# Substitutions in a minibinder against a CN hydrolase domain-containing protein

The starting design was a helical minibinder of 93 residues, modelled against a CN hydrolase domain-containing protein from Acidobacteriota. All structures and outcomes described here were computed, and none was tested by experiment.

Target sequence: MNVYLSRWVCLGVEANLRRAVEESRQAVEAGATLVVFPEVFLTGYYRTLAPARARAAFARISEAHPGIVFAFGSFTEERRNRMTIWRGGGEVARYDKVHLFDPNDEPRIWEAGDRYAAVRTDGWSIGLLTCNDVRFPEQARALRLSARCDALLVVAWWPWRRDHVWRTLLRARAIENGLWVIGCCVAASEHPGERFAGAGNHVFDPHGEPVRTGDDRTYVLDPSRAGKVLVDPLESYRAIEEVQVFDAARVDATLLRKPVAARPSRPARIRRRVES

Starting binder sequence: MVEELRKAYEKAKSDEEFDRATEELRKREVAKIYEKLKKDDRKRIEEFGKKHPGLSEEQAASQLAAILFLRVVLPEADKINKEKKAGKGGKFS

In silico complex, binder last:
Amino acid sequence: MNVYLSRWVCLGVEANLRRAVEESRQAVEAGATLVVFPEVFLTGYYRTLAPARARAAFARISEAHPGIVFAFGSFTEERRNRMTIWRGGGEVARYDKVHLFDPNDEPRIWEAGDRYAAVRTDGWSIGLLTCNDVRFPEQARALRLSARCDALLVVAWWPWRRDHVWRTLLRARAIENGLWVIGCCVAASEHPGERFAGAGNHVFDPHGEPVRTGDDRTYVLDPSRAGKVLVDPLESYRAIEEVQVFDAARVDATLLRKPVAARPSRPARIRRRVES
Amino acid sequence: MVEELRKAYEKAKSDEEFDRATEELRKREVAKIYEKLKKDDRKRIEEFGKKHPGLSEEQAASQLAAILFLRVVLPEADKINKEKKAGKGGKFS
Repeated sequence: MNVYLSRWVCLGVEANLRRAVEESRQAVEAGATLVVFPEVFLTGYYRTLAPARARAAFARISEAHPGIVFAFGSFTEERRNRMTIWRGGGEVARYDKVHLFDPNDEPRIWEAGDRYAAVRTDGWSIGLLTCNDVRFPEQARALRLSARCDALLVVAWWPWRRDHVWRTLLRARAIENGLWVIGCCVAASEHPGERFAGAGNHVFDPHGEPVRTGDDRTYVLDPSRAGKVLVDPLESYRAIEEVQVFDAARVDATLLRKPVAARPSRPARIRRRVES
Repeated sequence: MVEELRKAYEKAKSDEEFDRATEELRKREVAKIYEKLKKDDRKRIEEFGKKHPGLSEEQAASQLAAILFLRVVLPEADKINKEKKAGKGGKFS
């Protein structure tokens, strides 16, 4: 699979719409079969755009390149941070960001999605994530186990100061799930004070090894690199929800004596559930 | 600013005209929010800056002003888009 990841510079809406057309043409000329733009690439966190205009542009670009799959990042529609996947002038999949980013006050401007999504295309099963979703290993794991994904696509608006978190989490999701991971992040924004790592786009194979590129945009996902992963969650996943907590300041005499019967775990909750 | 957004919608003859009018509204209103934050609400800028380490006070105020604009405008824009989809008065069609 030949993937083109945009090194997107987010400008004003009118310039962004024109550049999406031209960059899509360039990506197809470069041999891409999947073309990816980052989270909120048309507006950033600053502007609005009528959803009908975004959809018209996506349909036109997709129709002009009928064999190509486009992930047009995300845009605001129905108060969701919505990713849409397009082919042949039509929307073929969608995903609404489930894990909204509280520090940007996202729950005040968007409604969270209520389901994870995957898209099947050209023999690939691709799980969909948006930005902060990558902090939630349960999303990637659910996509691996329930949807039998072989790849993840993550679109993002991820600042420079947290780039090490972005890169590390993408790689971790690849290793722990035996998945290809495709991360597309905005490269720059015209908004003052926003900084991004210029190399925020990443592809990791199912072993967590980076896919190298000669042009910083086009990546070849060669299935022969997948091979057999050492630990595959499809084979060894266990759903354990009970957590036993011991107090190291107290000696439990029943644990030190000859075993008669083990005590049940205490009903302590260690993990925090985040609904969005 | 909600009333001004609604007026921009009523005057617009297309989604493109509406978005252009909204961009002019954004420029004015974000600037007003920014100045008010700097003058009257430094605590709010400081709290936002703690969630976004590495931003200067000015950068934090700028990002917060944009967010506050969207908190007001996006819900109303969604109502407008629902009205258009419902075929209310055939606006833009």

The binder sat on a loop-rich surface, mainly through its second and fourth helices. On helix 2, D15 and D19 lay against target A50, while D19 and E23 formed salt bridges with target R53 and R47, respectively. Helix 4 placed A66 and L70 against the target's Y45–Y46 patch, I67 against target N104 and L74 against target T48, and paired R71 with target D105.

Each candidate was made from, and compared with, the best design so far, called the incumbent.

## 1. R26->Q

Compared with the incumbent, the binder carrying R26->Q showed a large loss of predicted affinity. On helix 2, R26 had rested against target R47 despite their shared positive charge. Glutamine instead contacted target Y46 and hydrogen-bonded to its backbone, while binder L70 lost its contact with that tyrosine. The disturbed packing may have outweighed any relief of charge repulsion. The starting design remained the incumbent.

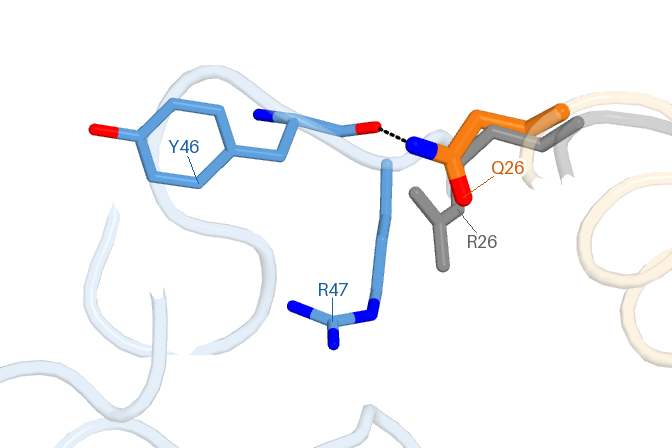
R26->Q is shown with the old side chain in gray, the new one in orange, and target Y46 and R47 in blue. These views use one predicted model apiece and draw its polar contacts as dashes; the description keeps to bonds found in a majority of the models.

## 2. H52->N, Q63->A and L70->Y

When H52->N, Q63->A and L70->Y were put into the binder, predicted affinity fell sharply. Binder loop residue H52 had hydrogen-bonded to the backbone of target P103. On helix 4, Q63 had grazed the target loop around G193, and L70 had lain against target Y45 and Y46. The candidate could not be placed reliably, so its contacts were unknown and no single substitution could be blamed. It was discarded.

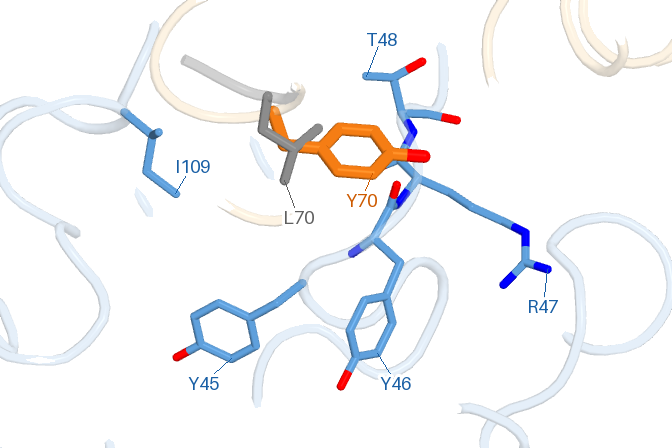
L70->Y is overlaid on the incumbent's pose, with target Y45, Y46, R47, T48 and I109.

## 3. D19->E, I67->T and F69->L

With D19->E, I67->T and F69->L, the binder was predicted to rank far below the incumbent. D19 had engaged both target R53 and the backbone of target A50, while on helix 4, I67 had met target N104 and F69 had brushed target Y46. No dependable binding geometry emerged. A longer acid at position 19 or a smaller, polar residue at 67 could have spoiled the fit, but the effects were inseparable. None was kept.

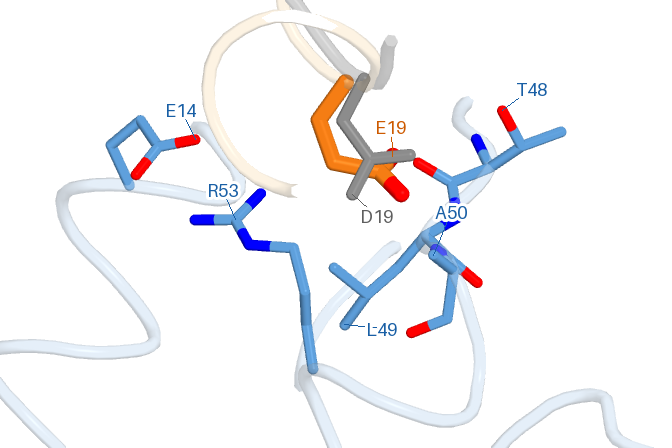
D19->E is overlaid on the incumbent's pose, near target L49, A50 and R53.

## 4. D15->E, K39->R and I67->F

Relative to the incumbent, the candidate carrying D15->E, K39->R and I67->F showed a large drop in computed affinity. Binder position 15 kept its contact with target R53 but lost target A50, and position 39 made no lasting contact in either form. F67 reached target Y45 as well as N104. Binder H52 gained a hydrogen bond to target N104, but binder R71 lost its salt bridge to target D105. Either loss may have contributed, and the candidate was rejected.

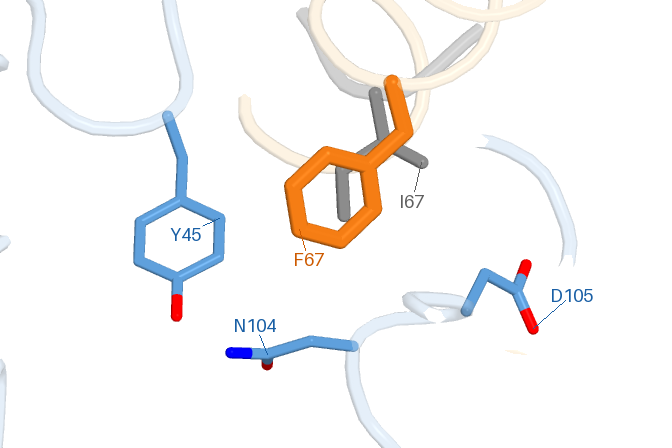
I67->F is shown with target Y45, N104 and D105.

## 5. L70->Q

When L70->Q was introduced alone, modelled affinity fell steeply. Glutamine preserved leucine's contacts with target Y45 and Y46, reached target I109, and hydrogen-bonded to the target backbone at Y46 and R47. These added contacts did not explain the decline. One possibility is that burying a polar amide beside aromatic rings cost more in lost hydration than the hydrogen bonds repaid. Leucine was retained.

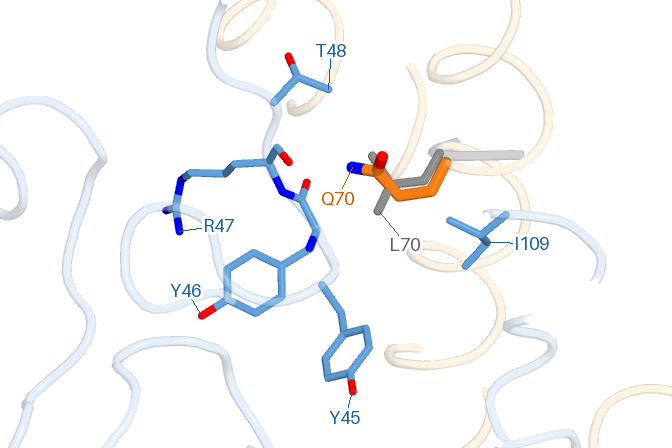
L70->Q is shown among target Y45, Y46, R47, T48 and I109.

## 6. D15->E

With D15->E alone, the binder ranked far below the incumbent in the predictions. Aspartate had lain against target A50 and R53, whereas glutamate, equally charged but one methylene longer, met only R53. The binder also shifted, and its L70 came away from target Y45 and Y46. In this background, the penalty plausibly reflected that wider rearrangement more than the local change. The substitution was dropped.

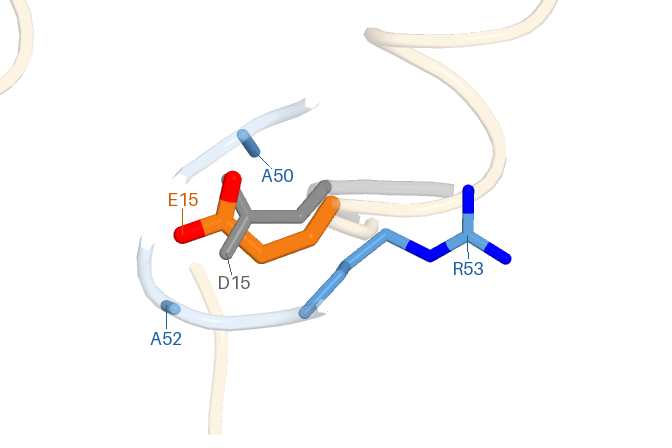
D15->E is shown beside target A50, A52 and R53.

## 7. K51->R, Q59->N and L70->F

Against the incumbent, the binder carrying K51->R, Q59->N and L70->F showed a large loss of expected affinity. On helix 3, K51 had rested on target P103, which arginine only skimmed. On helix 4, N59 preserved the contact with target G193. F70 kept target Y46 but traded target Y45 for R47 and T48, suggesting that a rigid ring fitted this site differently from leucine, although its effect was not isolated. The incumbent was unchanged.

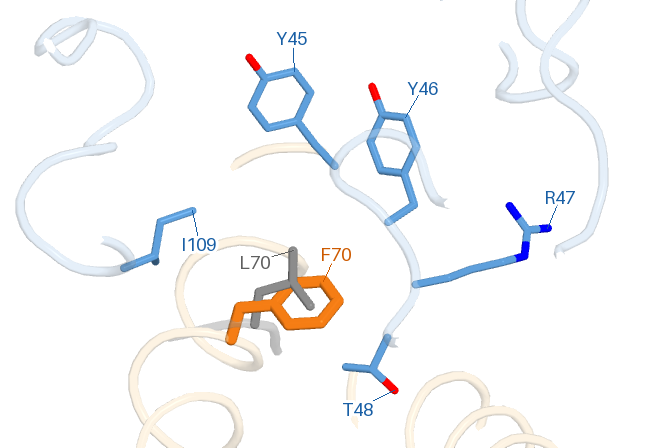
L70->F is shown with target Y45, Y46, R47, T48 and I109.

## 8. I67->V

When I67->V was put into the binder, predicted affinity fell. The shorter side chain contacted target D105 instead of N104, and the salt bridge between binder R71 and target D105 disappeared, as it had in the candidate containing F67. Isoleucine may therefore have had the shape needed to meet target N104 while leaving the neighbouring charge pair intact. It was retained.

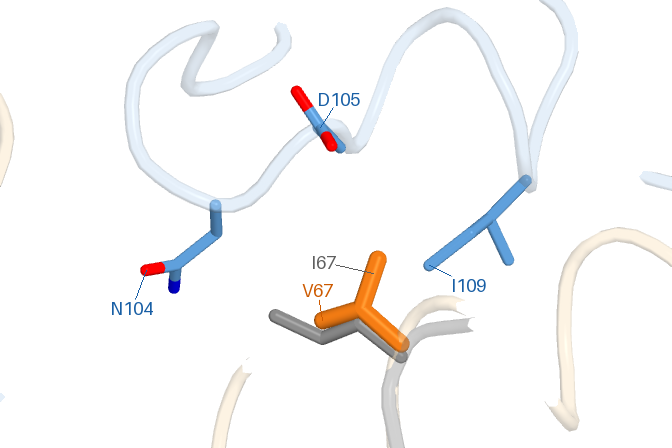
I67->V is shown near target N104, D105 and I109.

## 9. L74->V

With L74->V, the binder was predicted to rank above the incumbent. This helix 4 position exchanged its contact with target T48 for one with target I109, which binder L70 now also reached. Binder H52 gained a hydrogen bond to target N104, and binder E23 settled against target R47. The smaller, branched side chain may have let the helix seat more snugly on a hydrophobic partner. This candidate became the incumbent.

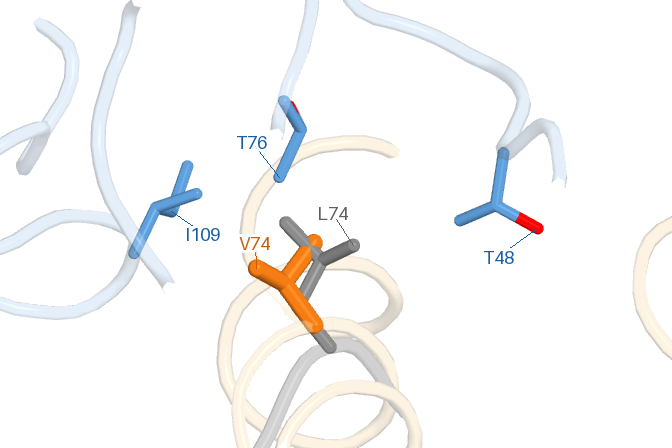
L74->V is shown with target T48, T76 and I109.

## 10. I67->A, L70->R and P75->T

Compared with the new incumbent, the binder carrying I67->A, L70->R and P75->T showed a large loss of modelled affinity. Along helix 4, I67 had met target N104, L70 target Y45, Y46 and I109, and P75 target R79. The candidate had no reliable placement. Trimming one hydrophobic side chain and putting a charge in place of another may have undermined this face, though individual effects were unresolved. It was set aside.

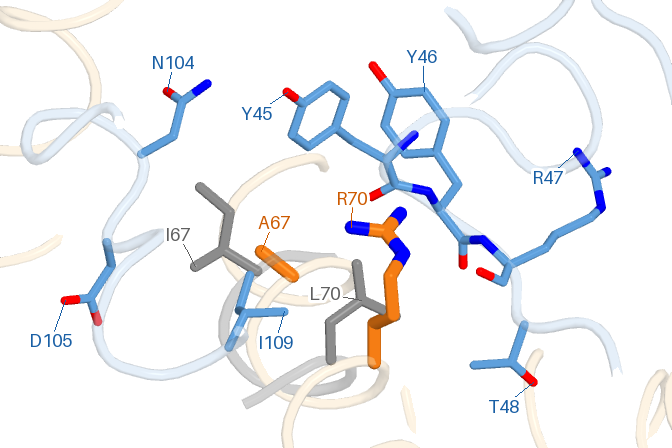
L70->R and I67->A are overlaid on the incumbent's pose, near target Y45, Y46, N104 and I109.

## 11. E23->V, A66->K and V73->I

When E23->V, A66->K and V73->I were introduced, computed affinity fell sharply. E23 had paired with target R47, while on helix 4, A66 had sat against target Y46 and V73 had lightly touched target T48. The new pose was too uncertain to interpret. Removal of the salt bridge and crowding by a long lysine were both plausible causes. None of the substitutions was carried forward.

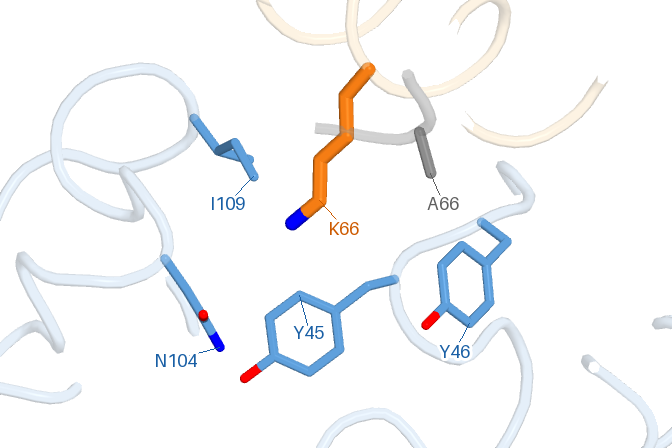
A66->K is shown with target Y45, Y46, N104 and I109.

## 12. S62->A

With S62->A, the binder was expected to rank roughly alongside the incumbent. S62, on helix 4, had hydrogen-bonded to target H191 in the starting design but only grazed it in the incumbent. Alanine made no persistent target contact, suggesting that the hydroxyl had been contributing little by this stage. The incumbent stayed, with its serine.

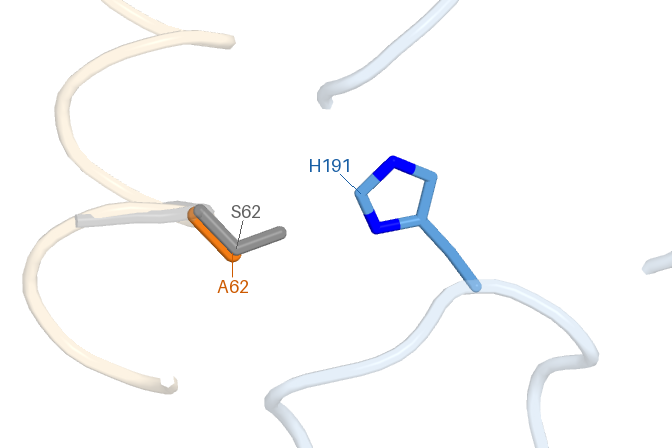
S62->A is shown beside target H191.

## 13. E23->S, I67->Q and P75->E

Relative to the incumbent, the candidate carrying E23->S, I67->Q and P75->E showed a large drop in predicted affinity. The original residues had contacted target R47, N104 and R79, respectively. No trustworthy pose was obtained, so any pairing of the new glutamate with target R79 could not be assessed. Loss of the acid at position 23 or added polarity at 67 may have contributed. The candidate was rejected.

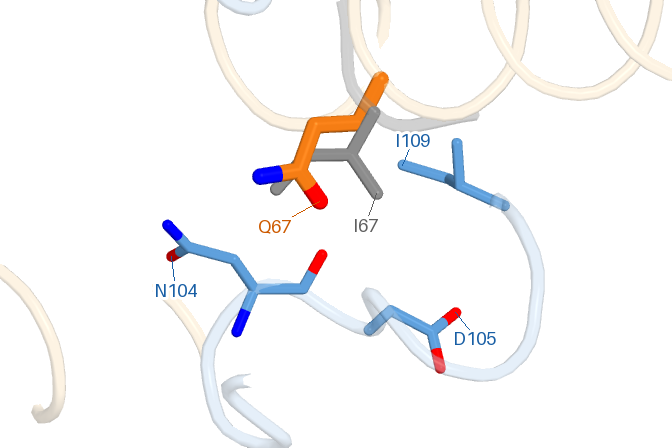
I67->Q is overlaid on the incumbent's pose, with target N104, D105 and I109.

## 14. S62->A, A77->L and D78->S

When S62->A, A77->L and D78->S were put into helix 4, predicted affinity rose. A62 now lay against target P192, and L77 reached target T48, where alanine had made no stable contact. Binder D78 had pressed against target E78 and R79, which serine only brushed. A backbone hydrogen bond to target R161 also passed from binder G54 to binder P53.

Leucine may have covered surface vacated by L74->V, and serine removed a negative charge beside target E78. Neither was tested alone, however, and S62->A alone had made little difference, so the gain belonged to the combination. All three were carried into the new incumbent.

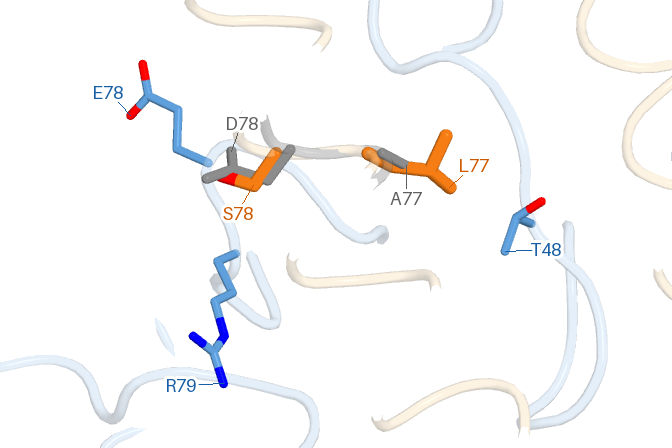
D78->S and A77->L are shown with target T48, E78 and R79.

## 15. Q59->L

With Q59->L, the binder was computed to rank far below the incumbent. Glutamine had rested against target G193, whereas leucine found no lasting contact and the binder shifted on the target. An amide may suit this loop better than a hydrocarbon, consistent with asparagine having preserved the contact in candidate 7, although that combination also fared poorly. Glutamine was retained.

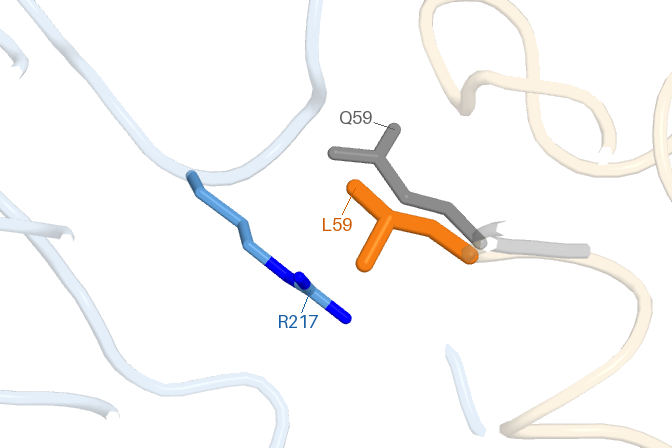
Q59->L is shown with target R217, with the earlier binder overlaid on the new pose.

## 16. D15->E

Compared with the incumbent, the binder carrying D15->E showed essentially no change in predicted affinity. Glutamate kept aspartate's contacts with target A50 and R53 and added target A52. In candidate 6, the same substitution had lost target A50 and displaced the binder, so the intervening changes on helix 4 may have made the pose more tolerant. It was not adopted.

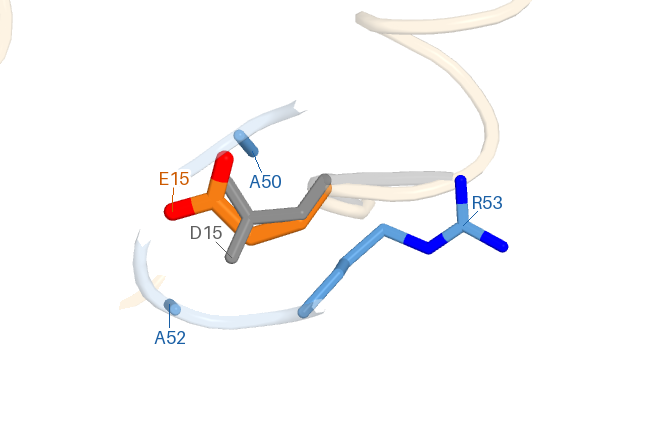
D15->E is shown with target A50, A52 and R53.

## The final design and what the target favors

Candidate 14 was the best design overall, carrying S62->A, L74->V, A77->L and D78->S. It was predicted to rank far above the starting design, and its interface was modelled with confidence.

Final binder sequence: MVEELRKAYEKAKSDEEFDRATEELRKREVAKIYEKLKKDDRKRIEEFGKKHPGLSEEQAAAQLAAILFLRVVVPELSKINKEKKAGKGGKFS

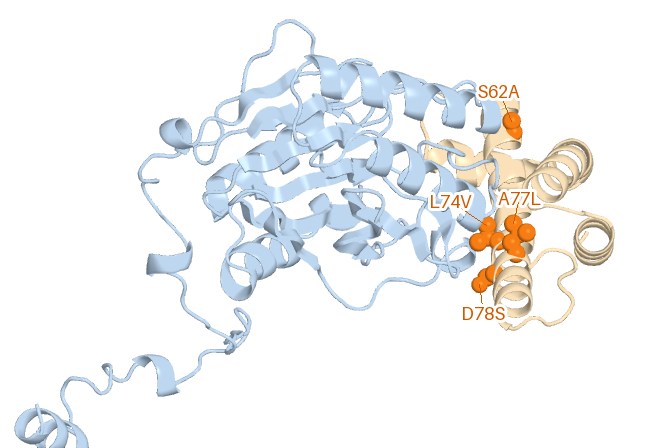
The final complex is shown with the target in pale blue, the binder in pale orange and the side chains that differ from the start as orange spheres.

The predictions favor an aliphatic face on binder helix 4: A66 and L70 against the target's Y45–Y46 patch, I67 against target N104, and the compact V74 against target I109. They also favor leucine at position 77 over target T48, at least together with small residues at 62 and 78. Around this face, the preferred design keeps acids at 19 and 23 for target R53 and R47, arginine at 71 for target D105, arginine at 26 beside target R47, and glutamine at 59 against target G193.

The predictions disfavor glutamine at binder positions 26 and 70, valine at 67 and leucine at 59. Every other replacement at 67 or 70 also fared poorly, though always alongside further substitutions, and lengthening the acid at 15 was neutral at best. Extra hydrogen bonds or the removal of a like-charge pair did not in themselves ensure a gain, and the predictions instead favor changes that extend the hydrophobic packing while preserving the surrounding salt bridges.